Shaping a minibinder against DNA topoisomerase IV

The binder covers a surface of DNA topoisomerase IV from Bacteroidota where strands present mostly hydrophobic side chains, bordered by loops and short helices bearing aromatic and charged groups. Every complex described here is a computed model, and every binding outcome is a prediction rather than a measurement.

The target sequence is: MEKIILFLFALICFKSYSQNCKEVRTGKFIIENKDYGGSIIIRTENSQEEIVEQLNIHSKFDVTWIDDCNYALSNKVKIKGSEYAFLKGKKTDTIFIQIMKTTANSYTFKATSNFSEFETVGIAKKKL

The starting minibinder, 63 residues long, is: MRRINIEELKEYNPIFAKIYLKYLEKIDKTEDPKEKEELEKQLDEMVIFYSYYWAAPINFPFQ

The predicted pose of the binder on its target:
Amino acid sequence: MEKIILFLFALICFKSYSQNCKEVRTGKFIIENKDYGGSIIIRTENSQEEIVEQLNIHSKFDVTWIDDCNYALSNKVKIKGSEYAFLKGKKTDTIFIQIMKTTANSYTFKATSNFSEFETVGIAKKKL
Amino acid sequence: MRRINIEELKEYNPIFAKIYLKYLEKIDKTEDPKEKEELEKQLDEMVIFYSYYWAAPINFPFQ
């Protein structure tokens, strides 16, 4: 009886973790940064728009989910903003986002890529 | 190390340009050739990454 209760409790914890990533799968978010105010993220099941107003940047990516907590951004389309001619990018260039922790109104993430060894982490806050 | 036009970088991303210049200063003050080369590689990788993906915050603790 006691062992069954502990087992069920562990299963509930597993399900809660998986459901937590799903709670931020889509929506509108702000990634705050002291240096440039923040980035607006608008994510659907298959796309993510990114707006960095201080830099006059507006981009859209295709979203491909790898699992509940990991997705890829590819096929970047520039909606607004200058291109840095030095790095035009390749059609295969991909950003990988790992959602690491979630709260009721936020998530932390790690961003990596297939074209650079650089990686970074951030916090996104849910809007609306 | 890739050559970066600083004036173009300042126009494109003035915030990143400040971080880039700070890193260049660290490289310039580094005497060990192997350590210098590693810092140059790290800077190149960061420039390549941020030329494509700007939404992520610039978390660049000095290491």

Each mutant is built on and compared with the reference, the best design so far, which is initially the starting design. All mutations are in the binder.

The first mutant is R3→V + F49→Q. R3 only grazes target F86, whereas F49, in the third helix, lies against target I95, T112, S113, S116 and F118. With the reference as the baseline, the pair sharply lowers predicted affinity. No reliable bound arrangement emerges, plausibly because a polar amide cannot replace a broad hydrophobic ring.

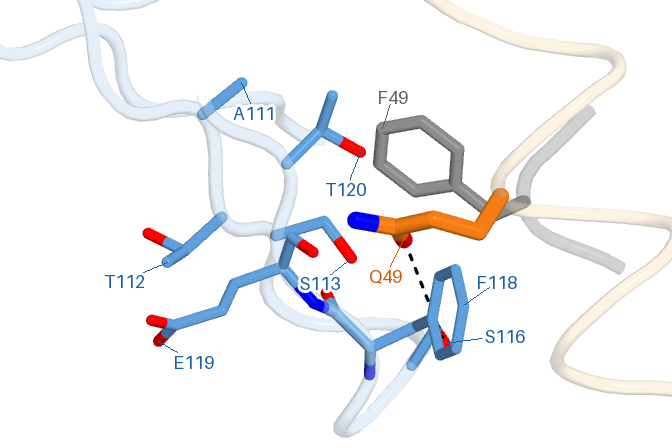
F49→Q, with the old side chain in gray, the new one in orange and target residues, including T112, S113 and F118, in blue. Each close-up shows one of several predicted models, with close polar atoms joined by dashes; a bond that most other predictions lack is treated as absent in the text.

E45→I + F49→L + Y52→H alters the third helix. Besides F49, it replaces E45, which hydrogen-bonds to target S116 and E117, and Y52, which touches target F61, K76, D93, I95 and F115. Introduced into the reference, it produces a large loss in predicted binding. The binder's placement becomes uncertain, and shrinking two well-packed aromatics is a likely cause.

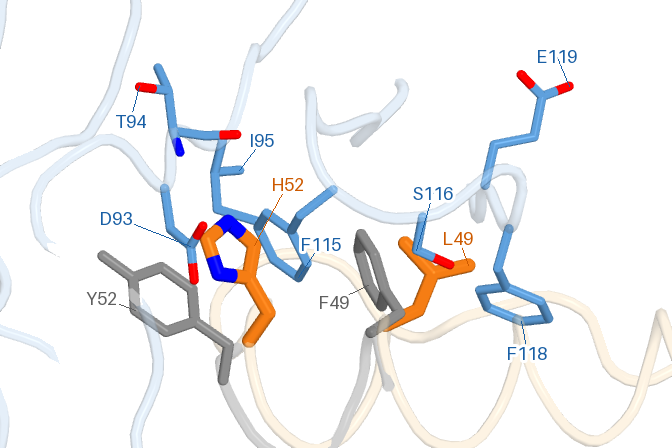
Y52→H + F49→L, overlaid on the reference pose near target D93, I95, F115 and F118.

In I4→M + E45→P + V47→N, loop residue I4 rests on target F86, V47 brushes the same ring, and E45 bonds to target S116. When the mutant is modeled, the complex is destabilized. There is no dependable pose to inspect, but proline, lacking an amide hydrogen, may disrupt the third helix.

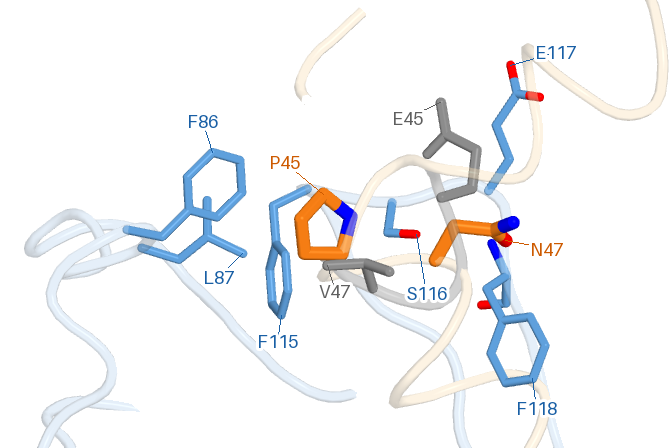
E45→P + V47→N, overlaid on the reference pose near target F86, S116 and E117.

N5→V + Y12→R replaces a loop residue with no steady contact and a first-helix tyrosine lying along target S82, E83 and Y84. Against the reference, predicted affinity falls steeply. The model cannot place the binder with confidence, perhaps because a flexible, charged arginine is a poor substitute for the ring.

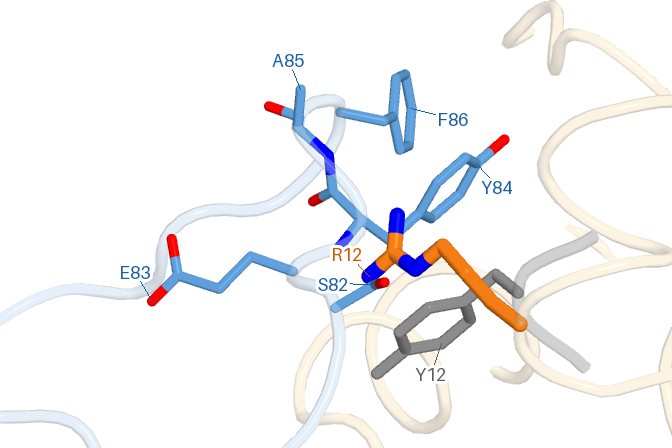
Y12→R, overlaid on the reference pose near target S82, E83 and Y84.

L9→F + M46→F changes L9, which has no lasting contact from the first helix, and M46, which touches target F118. It produces essentially no net change in predicted binding and is not retained. F9 reaches target Y84 and F46 stays on F118, but the binder shifts, gaining hydrogen bonds to target K76 and A85 while losing others to S116 and E50. These changes may cancel.

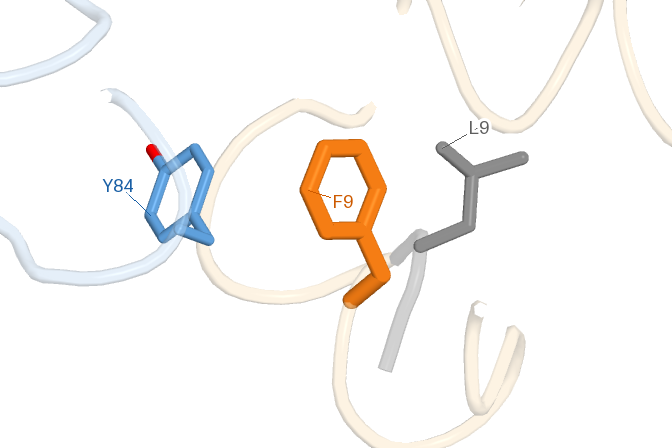
L9→F beside target Y84.

In Y12→F + A56→V + Q63→N, Y12 lies along target S82 through Y84, loop residue A56 bonds through its backbone to target Y36, and Q63 has no steady partner. The modeled complex is stabilized, and this mutant becomes the reference. F12 now meets target I57, Y84, F86 and L87, V56 meets target F109 and T120, and N63 remains free. Added hydrophobic packing probably outweighs a lost bond from binder Y52 to target D93, though the contributions cannot be separated.

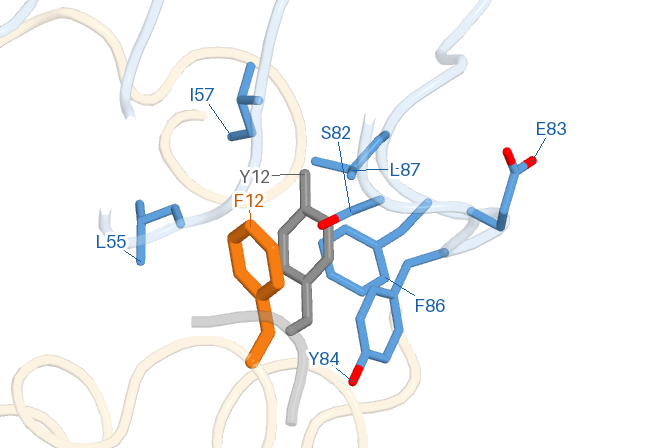
Y12→F among target I57, Y84, F86 and L87.

A17→Y + W54→P changes a second-helix alanine outside the interface and a loop tryptophan that touches target L55 and I57 and makes a backbone bond to Y36. Relative to the reference, it greatly raises predicted affinity, and both mutations are carried forward. P54 keeps those contacts and adds target L87, while binder R2 reaches target K90 and binder E11 bonds to target Y84. Proline may hold the loop in its bound shape. Y17 makes no steady target contact, but could help through the binder's fold.

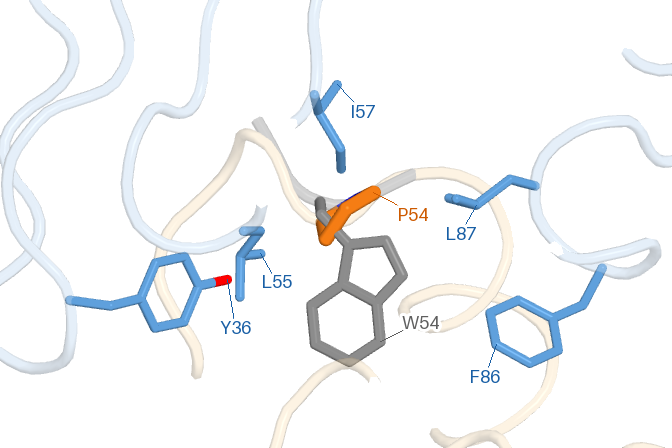
W54→P near target Y36, L55, I57 and L87.

In F12→Y + V56→I + N59→R, F12 sits among target L55, I57, S82, Y84, F86 and L87, V56 touches target F109 and T120, and N59 hydrogen-bonds to target T120 and V121. The combination produces a loss in predicted binding. Y12 and I56 keep most of the packing, but R59 forms neither bond. That loss, or a hydroxyl in hydrophobic surroundings, may be responsible.

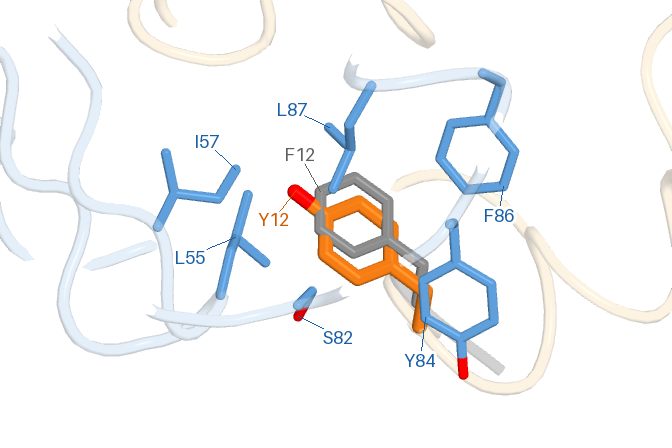
F12→Y among target L55, I57, Y84 and F86.

Y50→L + Y53→T removes two tyrosines near the end of the third helix. Y50 touches target F118 and bonds to T120, while Y53 bonds to target E50 and lies against F61, L73 and I95. When modeled, the complex is strongly destabilized. L50 keeps only target F118, and T53 retains the E50 bond and I95 contact but no longer reaches F61 or L73. A hydroxyl alone seems unable to replace tyrosine, although the lost T120 bond may also matter.

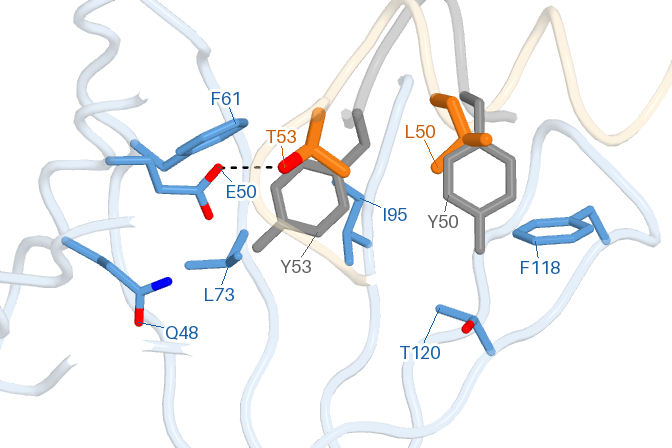
Y53→T + Y50→L near target E50, F61, L73, F118 and T120.

E8→L + N13→Y replaces E8, which leans on target Y84 from the first helix, and loop residue N13, which touches target L55. Predicted affinity drops far below that of the reference. L8 loses contact and Y13 adds target F86, while binder E11 loses its bond to target Y84 and binder F12 leaves target L55. The bulkier Y13 may unsettle its neighbors.

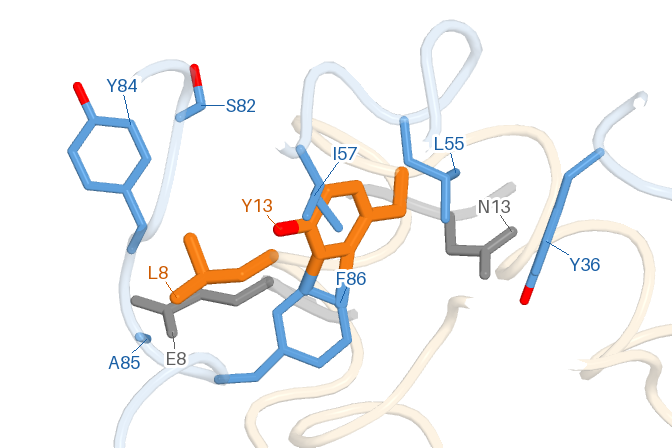
N13→Y + E8→L near target L55, Y84 and F86.

In N5→T + E8→R + F12→H, N5 skims target F86, E8 touches target Y84, and F12 fills the adjoining hydrophobic patch. Introduced into the reference, the set weakens predicted binding. T5 and R8 make little or no contact and H12 keeps only target Y84, though binder N13 gains a bond to target Y36. Histidine is probably too polar for the patch.

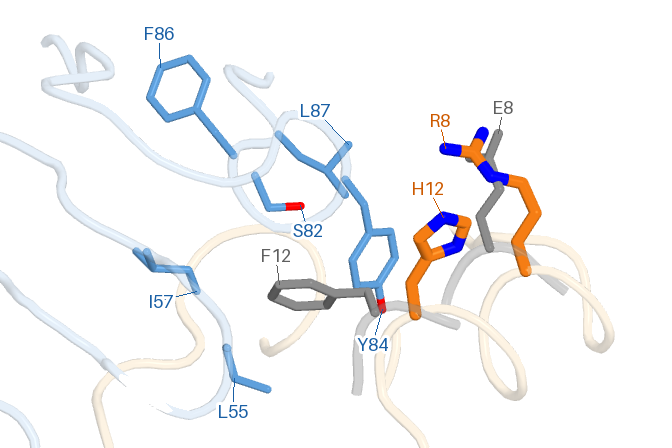
F12→H + E8→R near target I57, Y84 and F86.

I4→L + F12→A + F49→K changes I4, on target F86, and the phenylalanines facing the target patches around L87 and I95. The modeled complex is severely destabilized. No trustworthy pose remains, presumably because alanine leaves one patch uncovered while lysine brings a charge to the other.

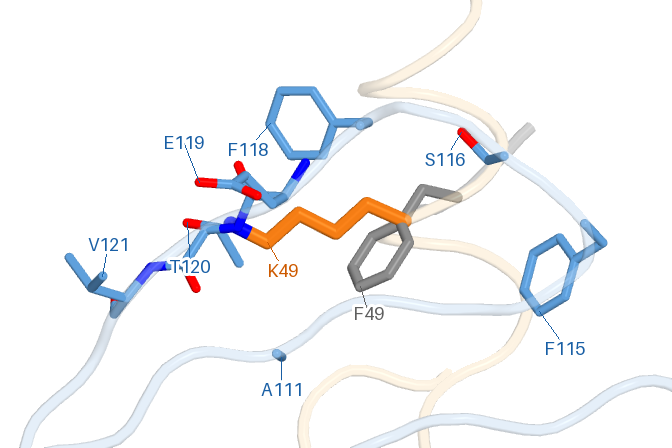
F49→K, overlaid on the reference pose near target A111, F118 and T120.

In L9→M + E45→K, L9 has only glancing contact with target F86, while E45 bonds to target S116 and the E117 backbone, close to the negative charge of E117. Predicted affinity stays about at baseline, and the reference is unchanged. M9 settles on target F86, and K45 forms a salt bridge with target E117 but keeps only its backbone hydrogen bond to S116. The better charge pairing may simply offset the lost bonds.

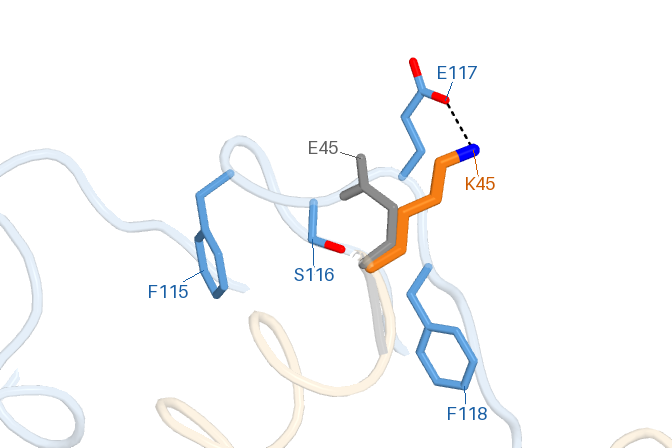
E45→K beside target S116, E117 and F118.

E8→L + Y52→R changes E8, on target Y84, and Y52, which nestles among target F61, K76, L87, K88, G89, D93, I95 and F115. The pair produces a loss in predicted binding. L8 still touches target Y84, and R52 forms a salt bridge with target D93 but gives up much of the ring's packing. Binder R2 loses its own bridge to D93, so the new one probably adds little.

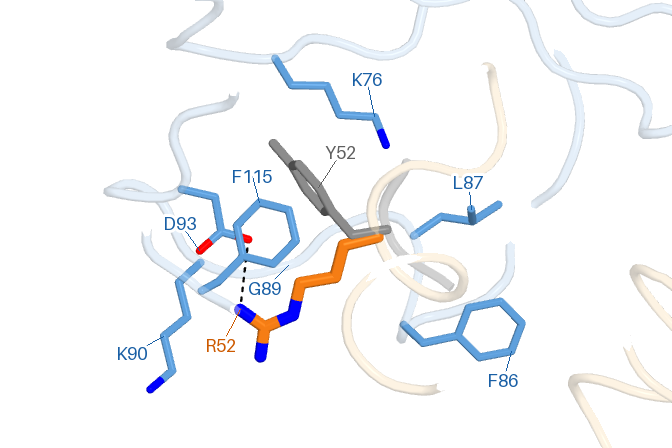
Y52→R near target K76, G89, D93 and F115.

In L9→G + F49→L + Y53→F, L9 grazes target F86, F49 spans the target surface around I95, A111 and F118, and Y53 bonds to target E50. When this mutant is modeled, the complex is greatly destabilized. The binder shifts, G9 makes no steady contact, and L49 touches only target F115 and F118. F53 loses the bond and lies against target I95, I97 and A111. Hydrophobicity alone appears insufficient here, and glycine may also loosen the first helix.

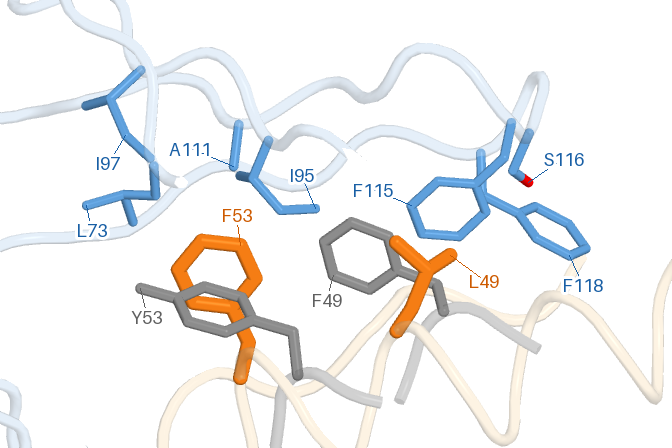
F49→L + Y53→F near target I95, I97, A111 and F118.

R2→I + F12→W + E45→D affects the salt bridge from R2 to target D93, the packing of F12 around target L87, and the bonds from E45 to target S116 and E117. Compared with the reference, it lowers predicted affinity. I2 moves to target F86, W12 touches only target Y84, and D45 retains only the backbone hydrogen bond. Tryptophan may be too large for the patch, although the lost polar contacts could matter as much.

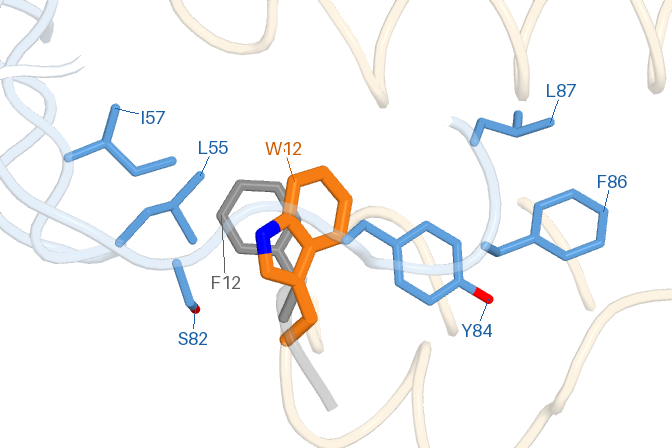
F12→W near target L55, Y84, F86 and L87.

In S51→D + P54→N + N59→R, S51 touches target F86 from the third helix, P54 rests on target L55, I57 and L87, and N59 bonds to target T120 and V121. The result is a large loss in predicted binding. D51 gains bonds to the backbone of target F86 and L87, and N54 gains one to target K76, but N54 packs less and R59 disengages. The new bonds apparently cannot repay a looser, less anchored loop.

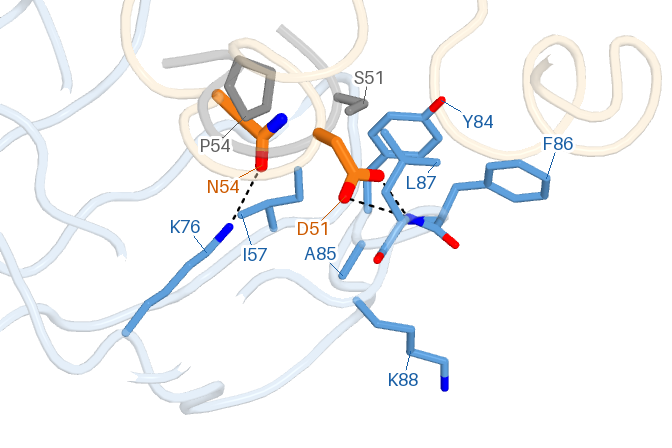
P54→N + S51→D near target I57, K76, F86 and L87.

N13→M + Y52→L replaces N13, on target L55, and the ring that reaches target F61, D93 and I95. In the model, the complex is markedly destabilized. M13 adds target F86, while L52 keeps the backbone bond to target K76 but packs only against L87 and F115. Leucine probably underfills the site, and binder F12 again loses target L55 when its neighbor is enlarged.

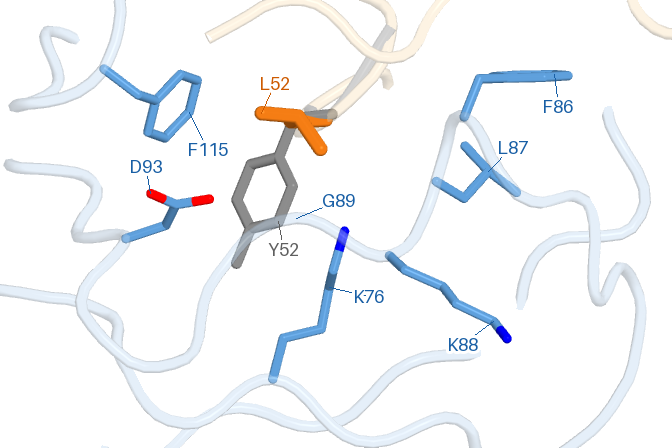
Y52→L near target K76, L87, D93 and F115.

I48→N + F49→S changes adjacent helix residues, one on target F115 and the other spread across the target surface around I95 and F118. With the reference as the baseline, predicted affinity falls sharply. The binder finds no well-defined position, suggesting that small polar side chains cannot sustain this hydrophobic face.

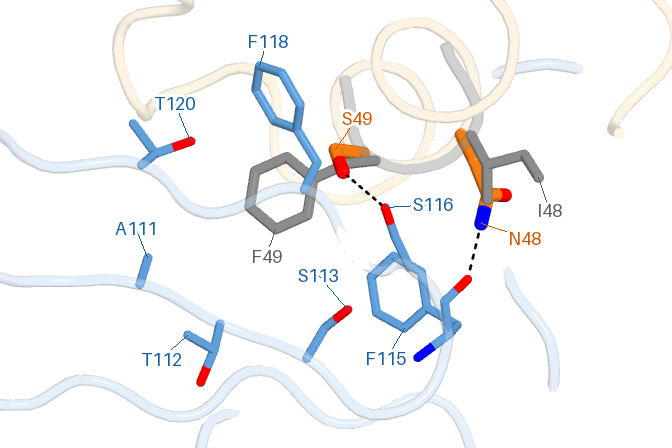
F49→S + I48→N, overlaid on the reference pose near target A111, F115 and F118.

The best design overall carries Y12→F + A17→Y + W54→P + A56→V + Q63→N. Its interface is modeled with confidence, and it is predicted to bind far better than the start.

Its sequence is: MRRINIEELKEFNPIFYKIYLKYLEKIDKTEDPKEKEELEKQLDEMVIFYSYYPAVPINFPFN

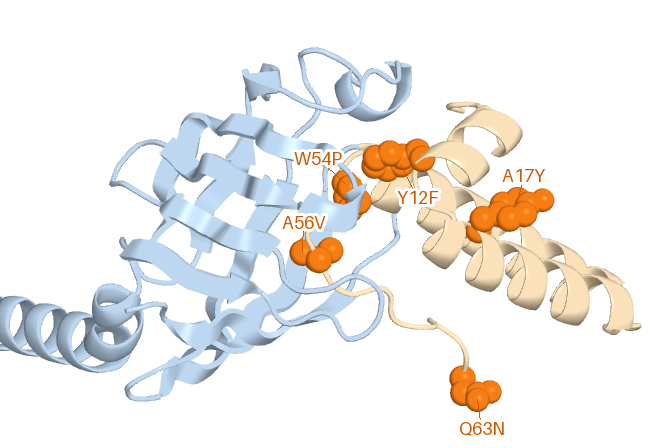
The whole final complex, with the target in pale blue, the binder in pale orange and side chains that differ from the start as orange spheres.

The predictions favor a binder anchored by aromatic rings, although mutations made in groups leave each position's role an inference. Binder F12 suits the target patch of L55, I57, F86 and L87, and binder F49 covers target I95, A111 and F118. Binder Y52 fills the space among target F61, K76 and F115, while binder Y53 combines packing with a hydrogen bond to target E50. In the loop that follows, the models favor rigid P54, hydrophobic V56 and hydrogen-bonding N59, whereas binder positions 9, 45 and 46 tolerate some change. They disfavor smaller or charged replacements for the rings, a larger or more polar ring at binder position 12, added bulk at 13, and new polar contacts bought at the cost of hydrophobic packing.